# Shaping a minibinder against a fish CARD protein

The target is a CARD domain-containing protein from Characoidei, a group of fishes.

Target sequence: MLYDNCIIFDCFHSGVEFVDRFRADLIERVVSVEPILDEMLQLIGVDKYSKVRQAKTSQEKMRELYIILDGGGQKLKEEFYRSLLKHEEFLLFKGEIKLI

Its binding site is a largely helical surface, addressed here by a 93-residue minibinder.

Starting binder: NNHRRSKAELVEEMEELKDRAIDLKDELEELIREGASDPEIIEVIKELIEDLAEFMDVYEEFRRQGGDDDNTEDVKEVIREAFMLLRKYMRRR

Predicted structure:
């Protein structure tokens, strides 16, 4: 019963659900795009890394990153979520609060 | 007054929000310990949610101005603890 009403951390069986749900908010608000990209370099490769890095604004970088995430499957989104926890923890808390 | 808050003013606001989060966290723990009614507990939870949300908005602006994360670790730790308390009680529902 409680879990049918979707309490914050029971709604997210993995970081993938969070990343998908808060796409628009993350695109708008993530500041630390380059540190996150640096951690993901080995997974996405130099060509994709460079394309995201070249974008002019954080919002444009995040849009490019989401194109890569959508093509990369759940493992890539999980690694993105882990990097978000490290670099953007309070933005994630804010997203959790919004579900209340 | 300037058009936007300086980094020092944002730090001051974060300290005030931290102090209020401590007070609300302590009040919430007291109410639960005393067996207070659900409406009383929920009211304090609402206040804590508002305080934490405001902190996160102020912190977001601080970071947009290039604020130094190392100088805010004590404040961030208190806010993290308050959020974990909130999670604990929301999970039980």
């Amino acid at each position: 019963m409680l879990y049918d009403n979707c309490i914050i951390f029971d709604c997210f069986h993995s970081g993938v659900e969070f990343v998908d749900r808060f796409r628009a908010d993350l695109i708008e608000r993530v500041v630390s795009v380059e540190p996150i990209l640096d951690e993901m370099l080995q997974l996405i490769g130099v060509d994709k890394y460079s394309k995201v890095r070249q974008a002019k604004t954080s919002q444009e970088k995040m849009r490019e990153l989401y194109i890569i995430l959508d093509g990369g499957g759940q493992k890539l989104k999980e690694e993105f979520y882990r990097s978000l926890l490290k670099h953007e923890e309070f933005l994630l808390f804010k997203g959790e609060i919004k579900l209340i | 007054n300037n058009h936007r808050r300086s980094k020092a003013e944002l730090v001051e606001e974060m300290e005030e929000l931290k102090d209020r989060a401590i007070d609300l966290k302590d009040e919430l723990e007291e109410l639960i310990r005393e067996g207070a009614s659900d409406p009383e507990i929920i009211e304090v939870i609402k206040e804590l949610i508002e305080d934490l949300a405001e902190f996160m908005d102020v912190y977001e602006e601080f970071r947009r101005q290039g604020g130094d994360d190392d100088n805010t670790e004590d404040v961030k730790e208190v806010i993290r603890e308050a959020f974990m308390l909130l999670r604990k009680y929301m999970r039980r529902r």

On the target, Phe90, Phe93 and Ile97 form a hydrophobic strip, with Phe9 and Ile100 nearby and the charged Arg29, Glu88, Glu89, Lys94 and Glu96 around it. The binder lays its second and third helices across this surface.

All structures and binding outcomes here are computer predictions, not measurements. Each mutant is compared with the template, meaning the best design so far, which is initially the starting binder.

## 1. Tyr59His

Changing binder tyrosine 59 to histidine is expected to reduce affinity sharply. Tyr59, on the second helix, rests against target Phe90, whereas the mutant has no reliable bound structure. A smaller, more polar ring may give too little support in this template.

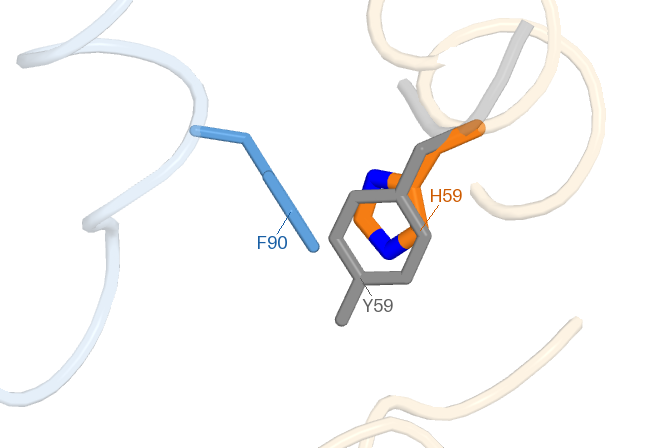
Binder tyrosine 59 to histidine beside target Phe90, with the old side chain gray, the new one orange and the target blue. Each close-up shows one of several predicted models, with close polar atoms joined by dashes; the discussion ignores those that don't recur across predictions.

## 2. Phe55Ser, Ile79Asn, Arg87Ser

Phenylalanine 55 to serine, isoleucine 79 to asparagine and arginine 87 to serine bring a large predicted loss. In the template, Ile79 touches target Phe90, and Arg87 meets target Phe9 and Glu96; Phe55 has no steady partner. The mutant cannot be placed confidently, perhaps because it gives up so much nonpolar surface.

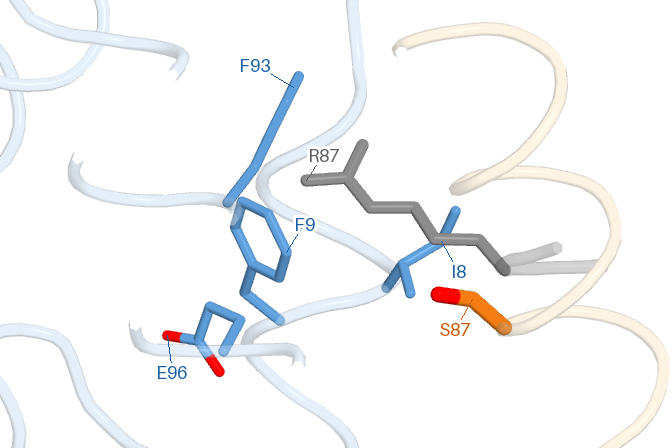
Binder arginine 87 to serine, near target Phe9, Phe93 and Glu96.

## 3. Glu60Arg, Ile79Val, Leu86Tyr

With glutamate 60 to arginine, isoleucine 79 to valine and leucine 86 to tyrosine, the modelled interface deteriorates badly. Binder Glu60 forms salt bridges with target Arg29 and Lys94, so arginine could introduce repulsion. No dependable complex emerges, and the two third-helix substitutions may also contribute.

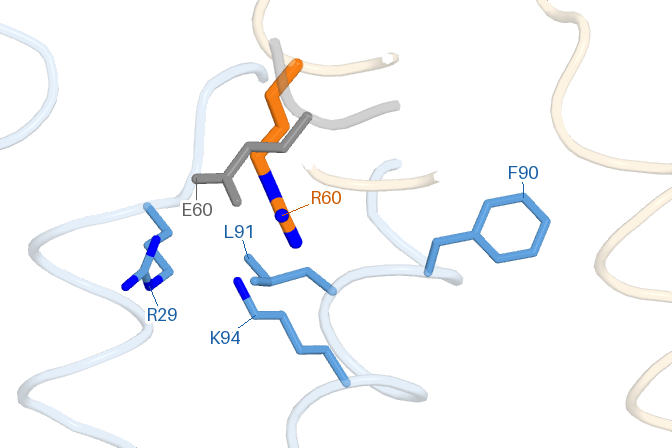
Binder glutamate 60 to arginine, overlaid on the template pose near target Arg29 and Lys94.

## 4. Tyr59Phe

The tyrosine 59 to phenylalanine mutant is predicted to bind far more weakly. Only a hydroxyl is removed from the ring facing target Phe90, yet the binder's placement becomes uncertain. The hydroxyl seems to matter, although the contacts do not explain why.

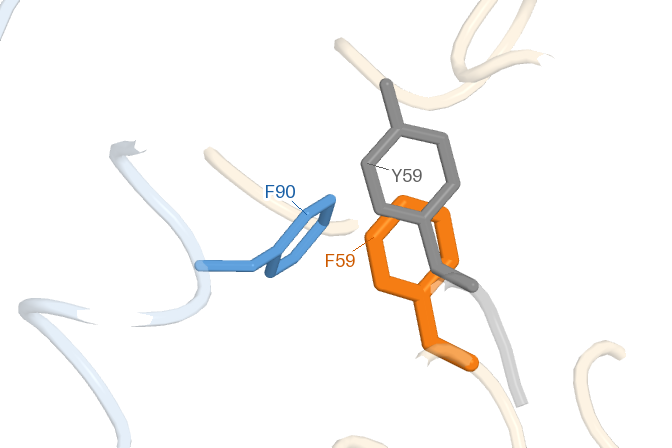
Binder tyrosine 59 to phenylalanine, beside target Phe90.

## 5. Met56Asp, Arg64Glu, Lys76Phe

The calculation strongly disfavors methionine 56 to aspartate, arginine 64 to glutamate and lysine 76 to phenylalanine. Binder Met56 nestles among target Phe90, Phe93, Lys94 and Ile97, and binder Lys76 also touches Phe90. Burying aspartate's charge plausibly outweighs relieving the repulsion between binder Arg64 and target Arg29, though there is no trustworthy structure to check.

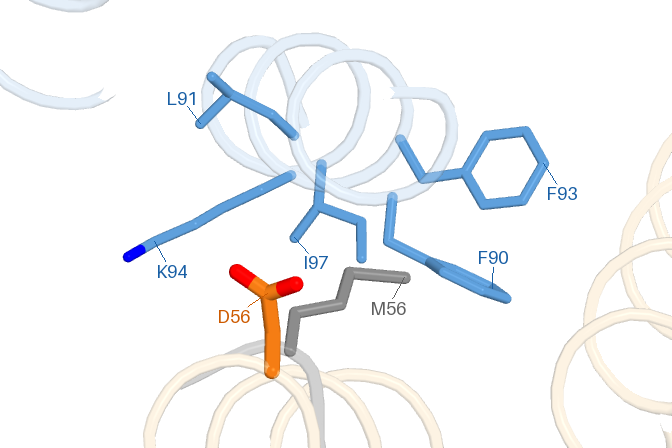
Binder methionine 56 to aspartate, overlaid on the template pose among target Phe90, Phe93, Lys94 and Ile97.

## 6. Lys76Leu, Arg87Lys, Arg92Leu

Lysine 76 to leucine, arginine 87 to lysine and arginine 92 to leucine are expected to reduce affinity greatly. Along the third helix, Lys76 meets target Phe90 and Arg87 pairs with target Glu96, while Arg92 makes no lasting contact. Lysine keeps arginine's charge but lacks its broad hydrogen-bonding tip, one possible reason the mutant finds no convincing position.

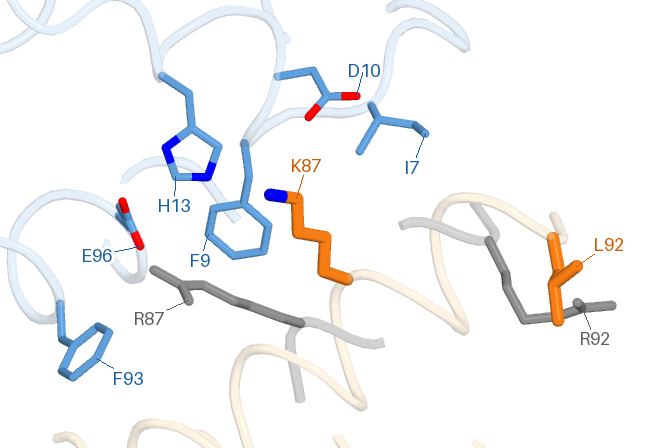
Binder arginine 87 to lysine and arginine 92 to leucine, with target Phe9, Asp10, Phe93 and Glu96.

## 7. Ala53Ile, Arg63Gln, Ile79Val

A steep predicted loss follows alanine 53 to isoleucine, arginine 63 to glutamine and isoleucine 79 to valine. Binder Arg63 hydrogen-bonds to the target's Ser32 and His87 backbone, and pairs with its Glu88. Shorter, neutral glutamine probably cannot sustain this network, but the complex is uncertain and no substitution is isolated.

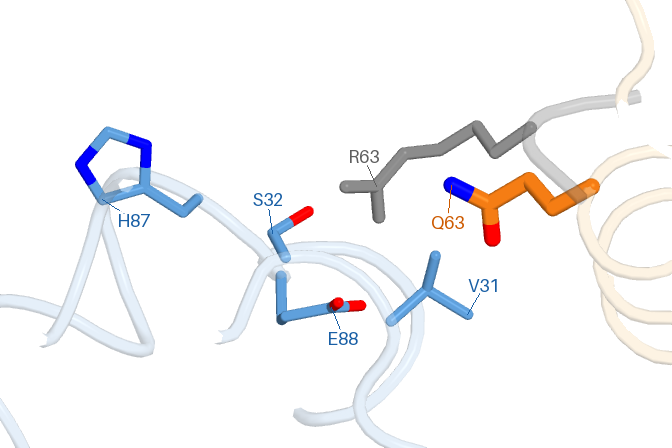
Binder arginine 63 to glutamine, near target Val31, Ser32, His87 and Glu88.

## 8. Ile49Val, Met56Gln, Phe83Leu

Combining isoleucine 49 to valine, methionine 56 to glutamine and phenylalanine 83 to leucine is predicted to weaken binding severely. Binder Ile49 reaches target Ile100, while Met56 and Phe83 both cover target Phe93 and Ile97. Smaller or more polar replacements may erode this cover, and no clear binding mode remains.

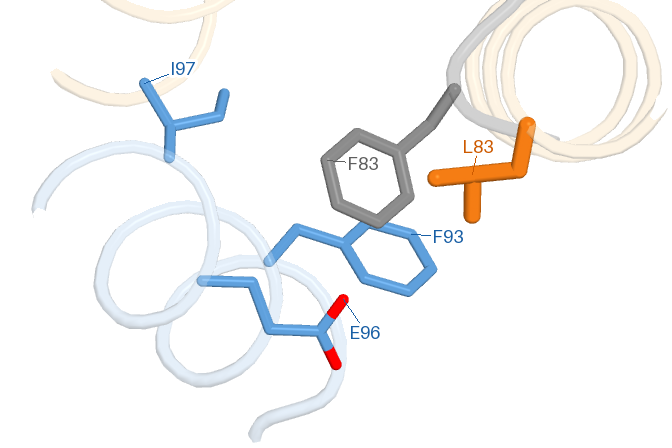
Binder phenylalanine 83 to leucine, overlaid on the template pose against target Phe93, Glu96 and Ile97.

## 9. Leu52Ala, Glu60Gln, Arg80Leu

Leucine 52 to alanine, glutamate 60 to glutamine and arginine 80 to leucine are heavily disfavored by the calculation. Binder Leu52 only grazes target Ile97, but Glu60 pairs with target Arg29 and Lys94, and Arg80 with target Glu89. Removing both charges together may be why the mutant cannot be positioned reliably.

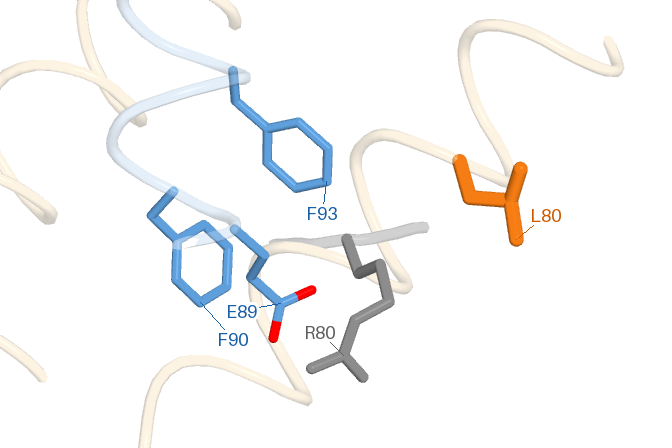
Binder arginine 80 to leucine, overlaid on the template pose near target Glu89, Phe90 and Phe93.

## 10. Phe55Tyr, Met56His, Asp57Asn

The modelled interface deteriorates sharply with phenylalanine 55 to tyrosine, methionine 56 to histidine and aspartate 57 to asparagine. Histidine puts a rigid, polar ring where flexible Met56 fits the target's hydrophobic strip, and asparagine cannot keep Asp57's salt bridge to target Lys94. Either could underlie the mutant's uncertain placement.

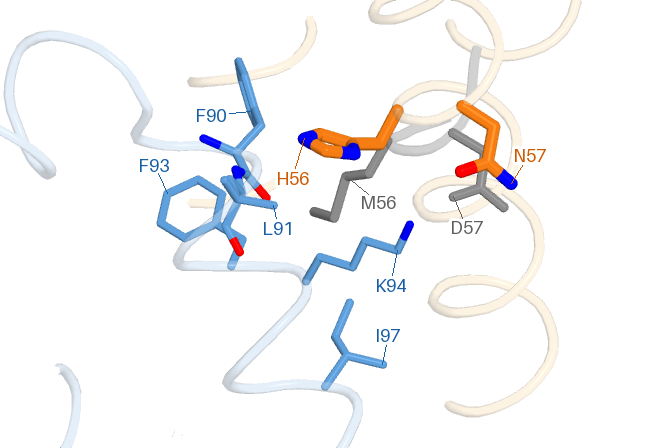
Binder methionine 56 to histidine and aspartate 57 to asparagine, overlaid on the template pose near target Phe90, Phe93 and Lys94.

## 11. Lys18Arg, Lys76Met, Arg91Ala

Lysine 18 to arginine, lysine 76 to methionine and arginine 91 to alanine produce a large predicted loss. Binder Lys18, on the first helix, has no steady target contact; Lys76 touches target Phe90, and Arg91 lies against target Phe9. Alanine probably forfeits that last contact, but without a credible complex the cause stays open.

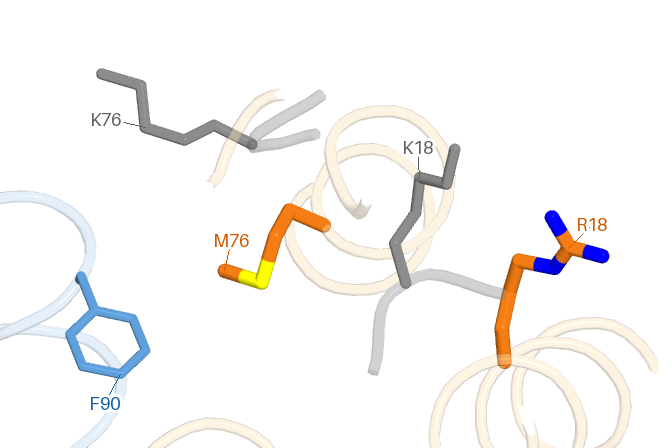
Binder lysine 76 to methionine and lysine 18 to arginine, with target Phe90.

## 12. Leu52Lys, Ile79Lys, Arg93Pro

Expected affinity falls steeply with leucine 52 to lysine, isoleucine 79 to lysine and arginine 93 to proline. Binder Leu52 and Ile79 face target Ile97 and Phe90, respectively, while the terminal Arg93 just brushes target Leu2. The mutant has no well-defined pose, possibly because its new charges point toward hydrophobic surface.

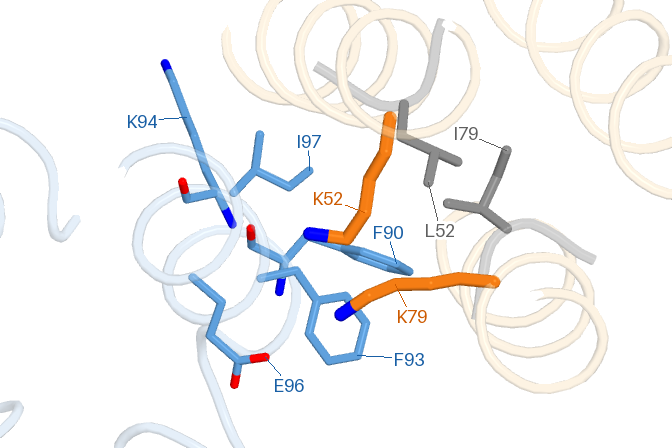
Binder isoleucine 79 to lysine and leucine 52 to lysine, overlaid on the template pose near target Phe90, Phe93 and Ile97.

## 13. Phe55Trp

Changing phenylalanine 55 to tryptophan is expected to enhance affinity. Phe55 has no steady target contact, but the larger indole reaches from the second helix to target Phe90, and this aromatic packing likely helps.

The binder also shifts. Its Ile49, Thr72 and Lys76 gain contacts with target Ile97, Phe90 and Glu89, respectively, while Met56 leaves target Ile97 and Arg87 loses its salt bridge to target Glu96. This mutant becomes the template.

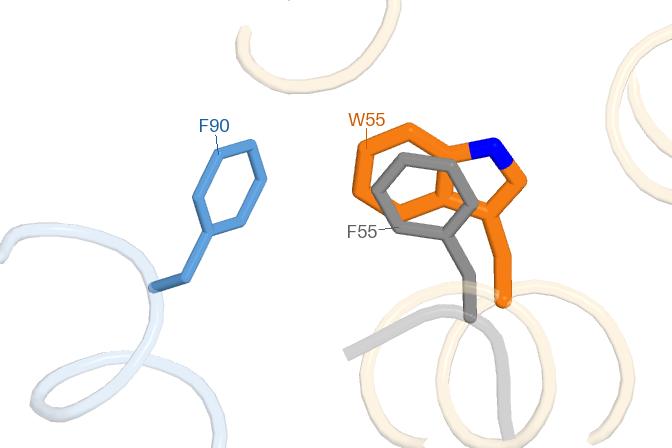
Binder phenylalanine 55 to tryptophan, beside target Phe90.

## 14. Lys76Met, Met90Leu, Arg93Gln

Lysine 76 to methionine, methionine 90 to leucine and arginine 93 to glutamine produce a predicted gain. Met76 keeps lysine's packing against target Glu89, Phe90 and Phe93, without the salt bridge to Glu89. Binder position 90 loses touch with target Phe9, and binder position 93 has no steady partner either way.

Elsewhere, binder Arg87 pairs with target Asp10, and target Phe90 gains binder Glu60 while losing Trp55, Thr72 and Ile79. An uncharged residue 76 may suit its aromatic neighbors, but these mixed changes offer no clear explanation. All three substitutions carry forward.

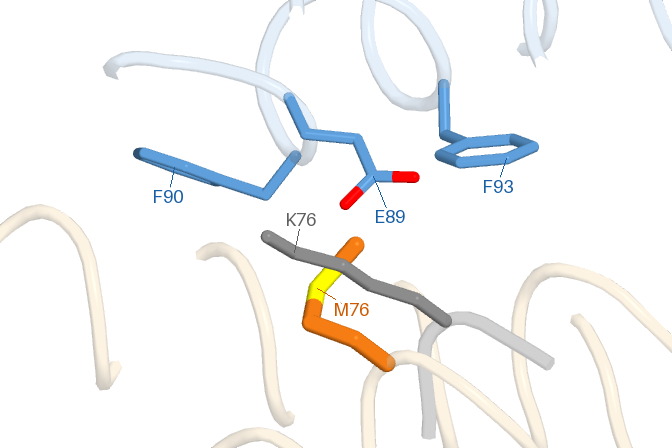
Binder lysine 76 to methionine, near target Glu89, Phe90 and Phe93.

## 15. Ala53Ile, Glu60Asn, Val75Ala

With alanine 53 to isoleucine, glutamate 60 to asparagine and valine 75 to alanine, the mutant is predicted to bind far more tightly. Ile53 presses against target Ile97, which alanine hardly reaches. Asn60 trades glutamate's packing and its salt bridges to target Arg29 and Lys94 for a hydrogen bond to the Arg29 backbone. Position 75 makes no steady target contact before or after.

The pose shifts, bringing binder Ile49, Leu52 and Trp55 onto target Ile100, Ile97 and Phe90, respectively. Binder Met76 and Ile79 leave target Phe93, and Met76 also leaves target Glu89. Fuller packing around Ile97 is a plausible benefit, though Ile53 also appears in the disfavored mutant 7 and cannot take sole credit. The whole set enters the template.

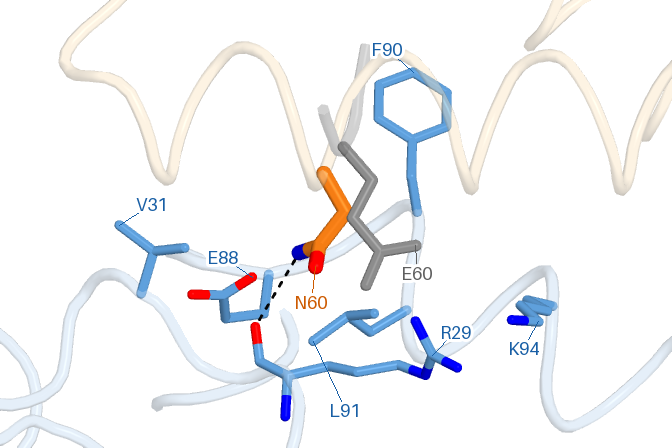
Binder glutamate 60 to asparagine, near target Arg29, Phe90 and Lys94.

## 16. Lys18Arg, Ile49Met, Tyr59His

Lysine 18 to arginine, isoleucine 49 to methionine and tyrosine 59 to histidine leave predicted affinity about the same. Met49 preserves contact with target Ile97 and Ile100, His59 still meets target Phe90, and Arg18 has no steady partner. Binder Arg64 and Leu86 pick up target Val31 and Ile97, respectively.

The contrast with mutant 1 suggests that histidine's cost depends on the rest of the interface. The template stays unchanged.

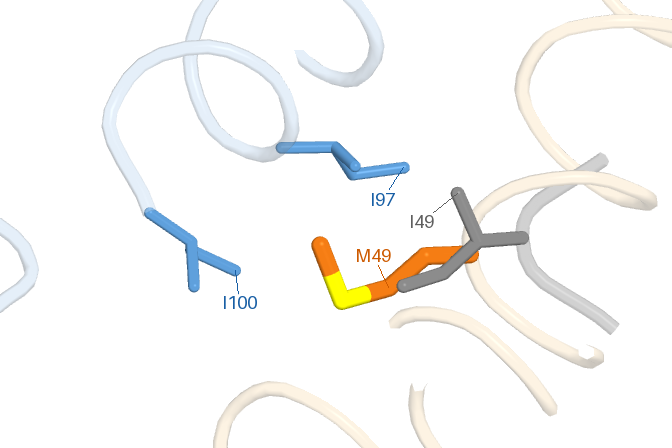
Binder isoleucine 49 to methionine, beside target Ile97 and Ile100.

## 17. Ile49Val

Isoleucine 49 to valine is neither favored nor disfavored by the calculation. The shorter side chain keeps target Ile97 but no longer reaches Ile100, suggesting that this outer contact is dispensable. The template retains isoleucine.

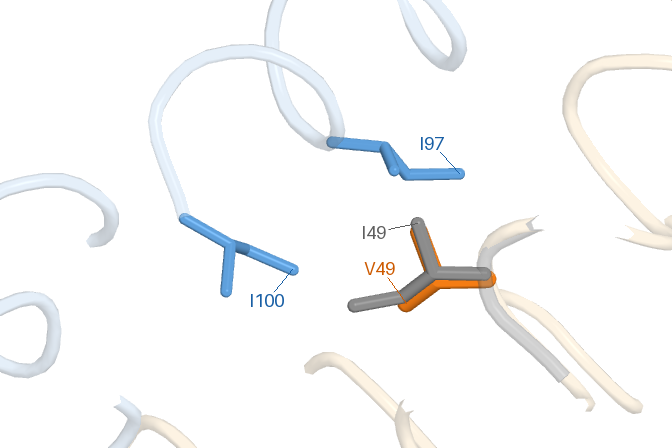
Binder isoleucine 49 to valine, beside target Ile97 and Ile100.

## 18. Met56Leu

Changing methionine 56 to leucine causes a large predicted loss. Leucine keeps target Phe90 and Lys94 but misses Phe93 and Ile97; target Phe93 also exchanges binder Met84 for Arg80. Since both side chains are hydrophobic, methionine's longer, unbranched shape is probably what matters.

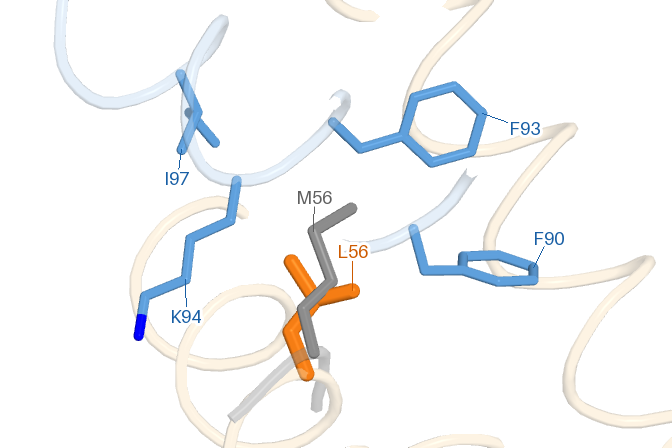
Binder methionine 56 to leucine, among target Phe90, Phe93, Lys94 and Ile97.

## 19. Tyr59Phe, Arg63Asn, Met76Tyr

With tyrosine 59 to phenylalanine, arginine 63 to asparagine and methionine 76 to tyrosine, the modelled interface deteriorates severely. Binder Tyr59 and Met76 both touch target Phe90, while Arg63 engages target Val31, Ser32 and Glu88. The missing hydroxyl, lost charge or added bulk could each contribute, and no reliable complex distinguishes them.

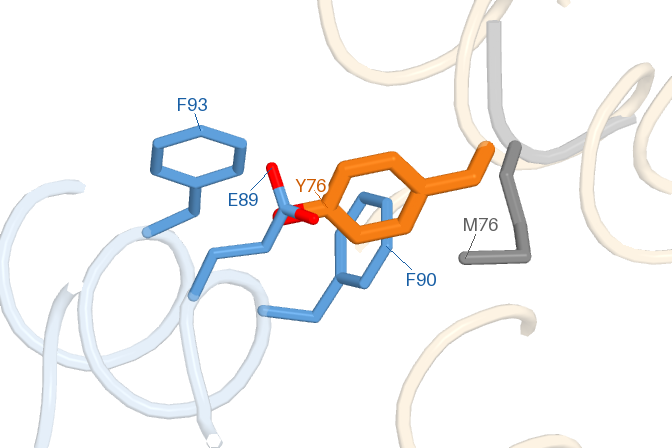
Binder methionine 76 to tyrosine, overlaid on the template pose near target Glu89, Phe90 and Phe93.

## What this target wants from a binder

The best design is mutant 15, which has a confidently modelled interface and is predicted to bind far more tightly than the start. Its new residues are Ile53, Trp55, Asn60, Ala75, Met76, Leu90 and Gln93.

Final binder: NNHRRSKAELVEEMEELKDRAIDLKDELEELIREGASDPEIIEVIKELIEDLIEWMDVYNEFRRQGGDDDNTEDAMEVIREAFMLLRKYLRRQ

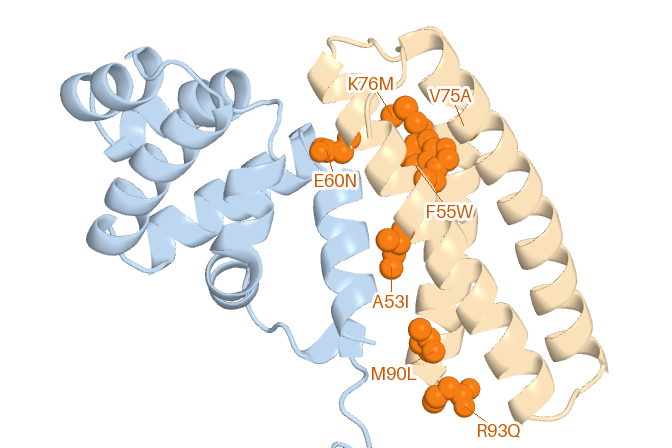
The final complex, with the target pale blue, the binder pale orange and side chains that differ from the start as orange spheres.

The predictions favor close hydrophobic coverage of target Phe90, Phe93 and Ile97. The clearest preferences are a long, flexible methionine at binder position 56, spanning the strip, and a large tryptophan at 55. Binder Tyr59, Met76 and Ile79 help surround Phe90, Phe83 and Met84 cover Phe93, and Ile49, Leu52 and Ile53 gather around Ile97. Position 49 tolerates other nonpolar side chains.

Around this core, the favored design matches charges: binder Asp57 with target Lys94, and binder Arg63, Arg80 and Arg87 with target Glu88, Glu89 and Glu96. Neutral Asn60 meets the target's backbone at Arg29. These preferences are less certain, because they rest on combined substitutions.

The calculations argue against charged or polar residues at binder positions 56 and 79, and against replacing Arg63, again on evidence from combinations. Even conservative substitutions call for care: leucine at 56 and phenylalanine at 59 each bring a large predicted loss on their own.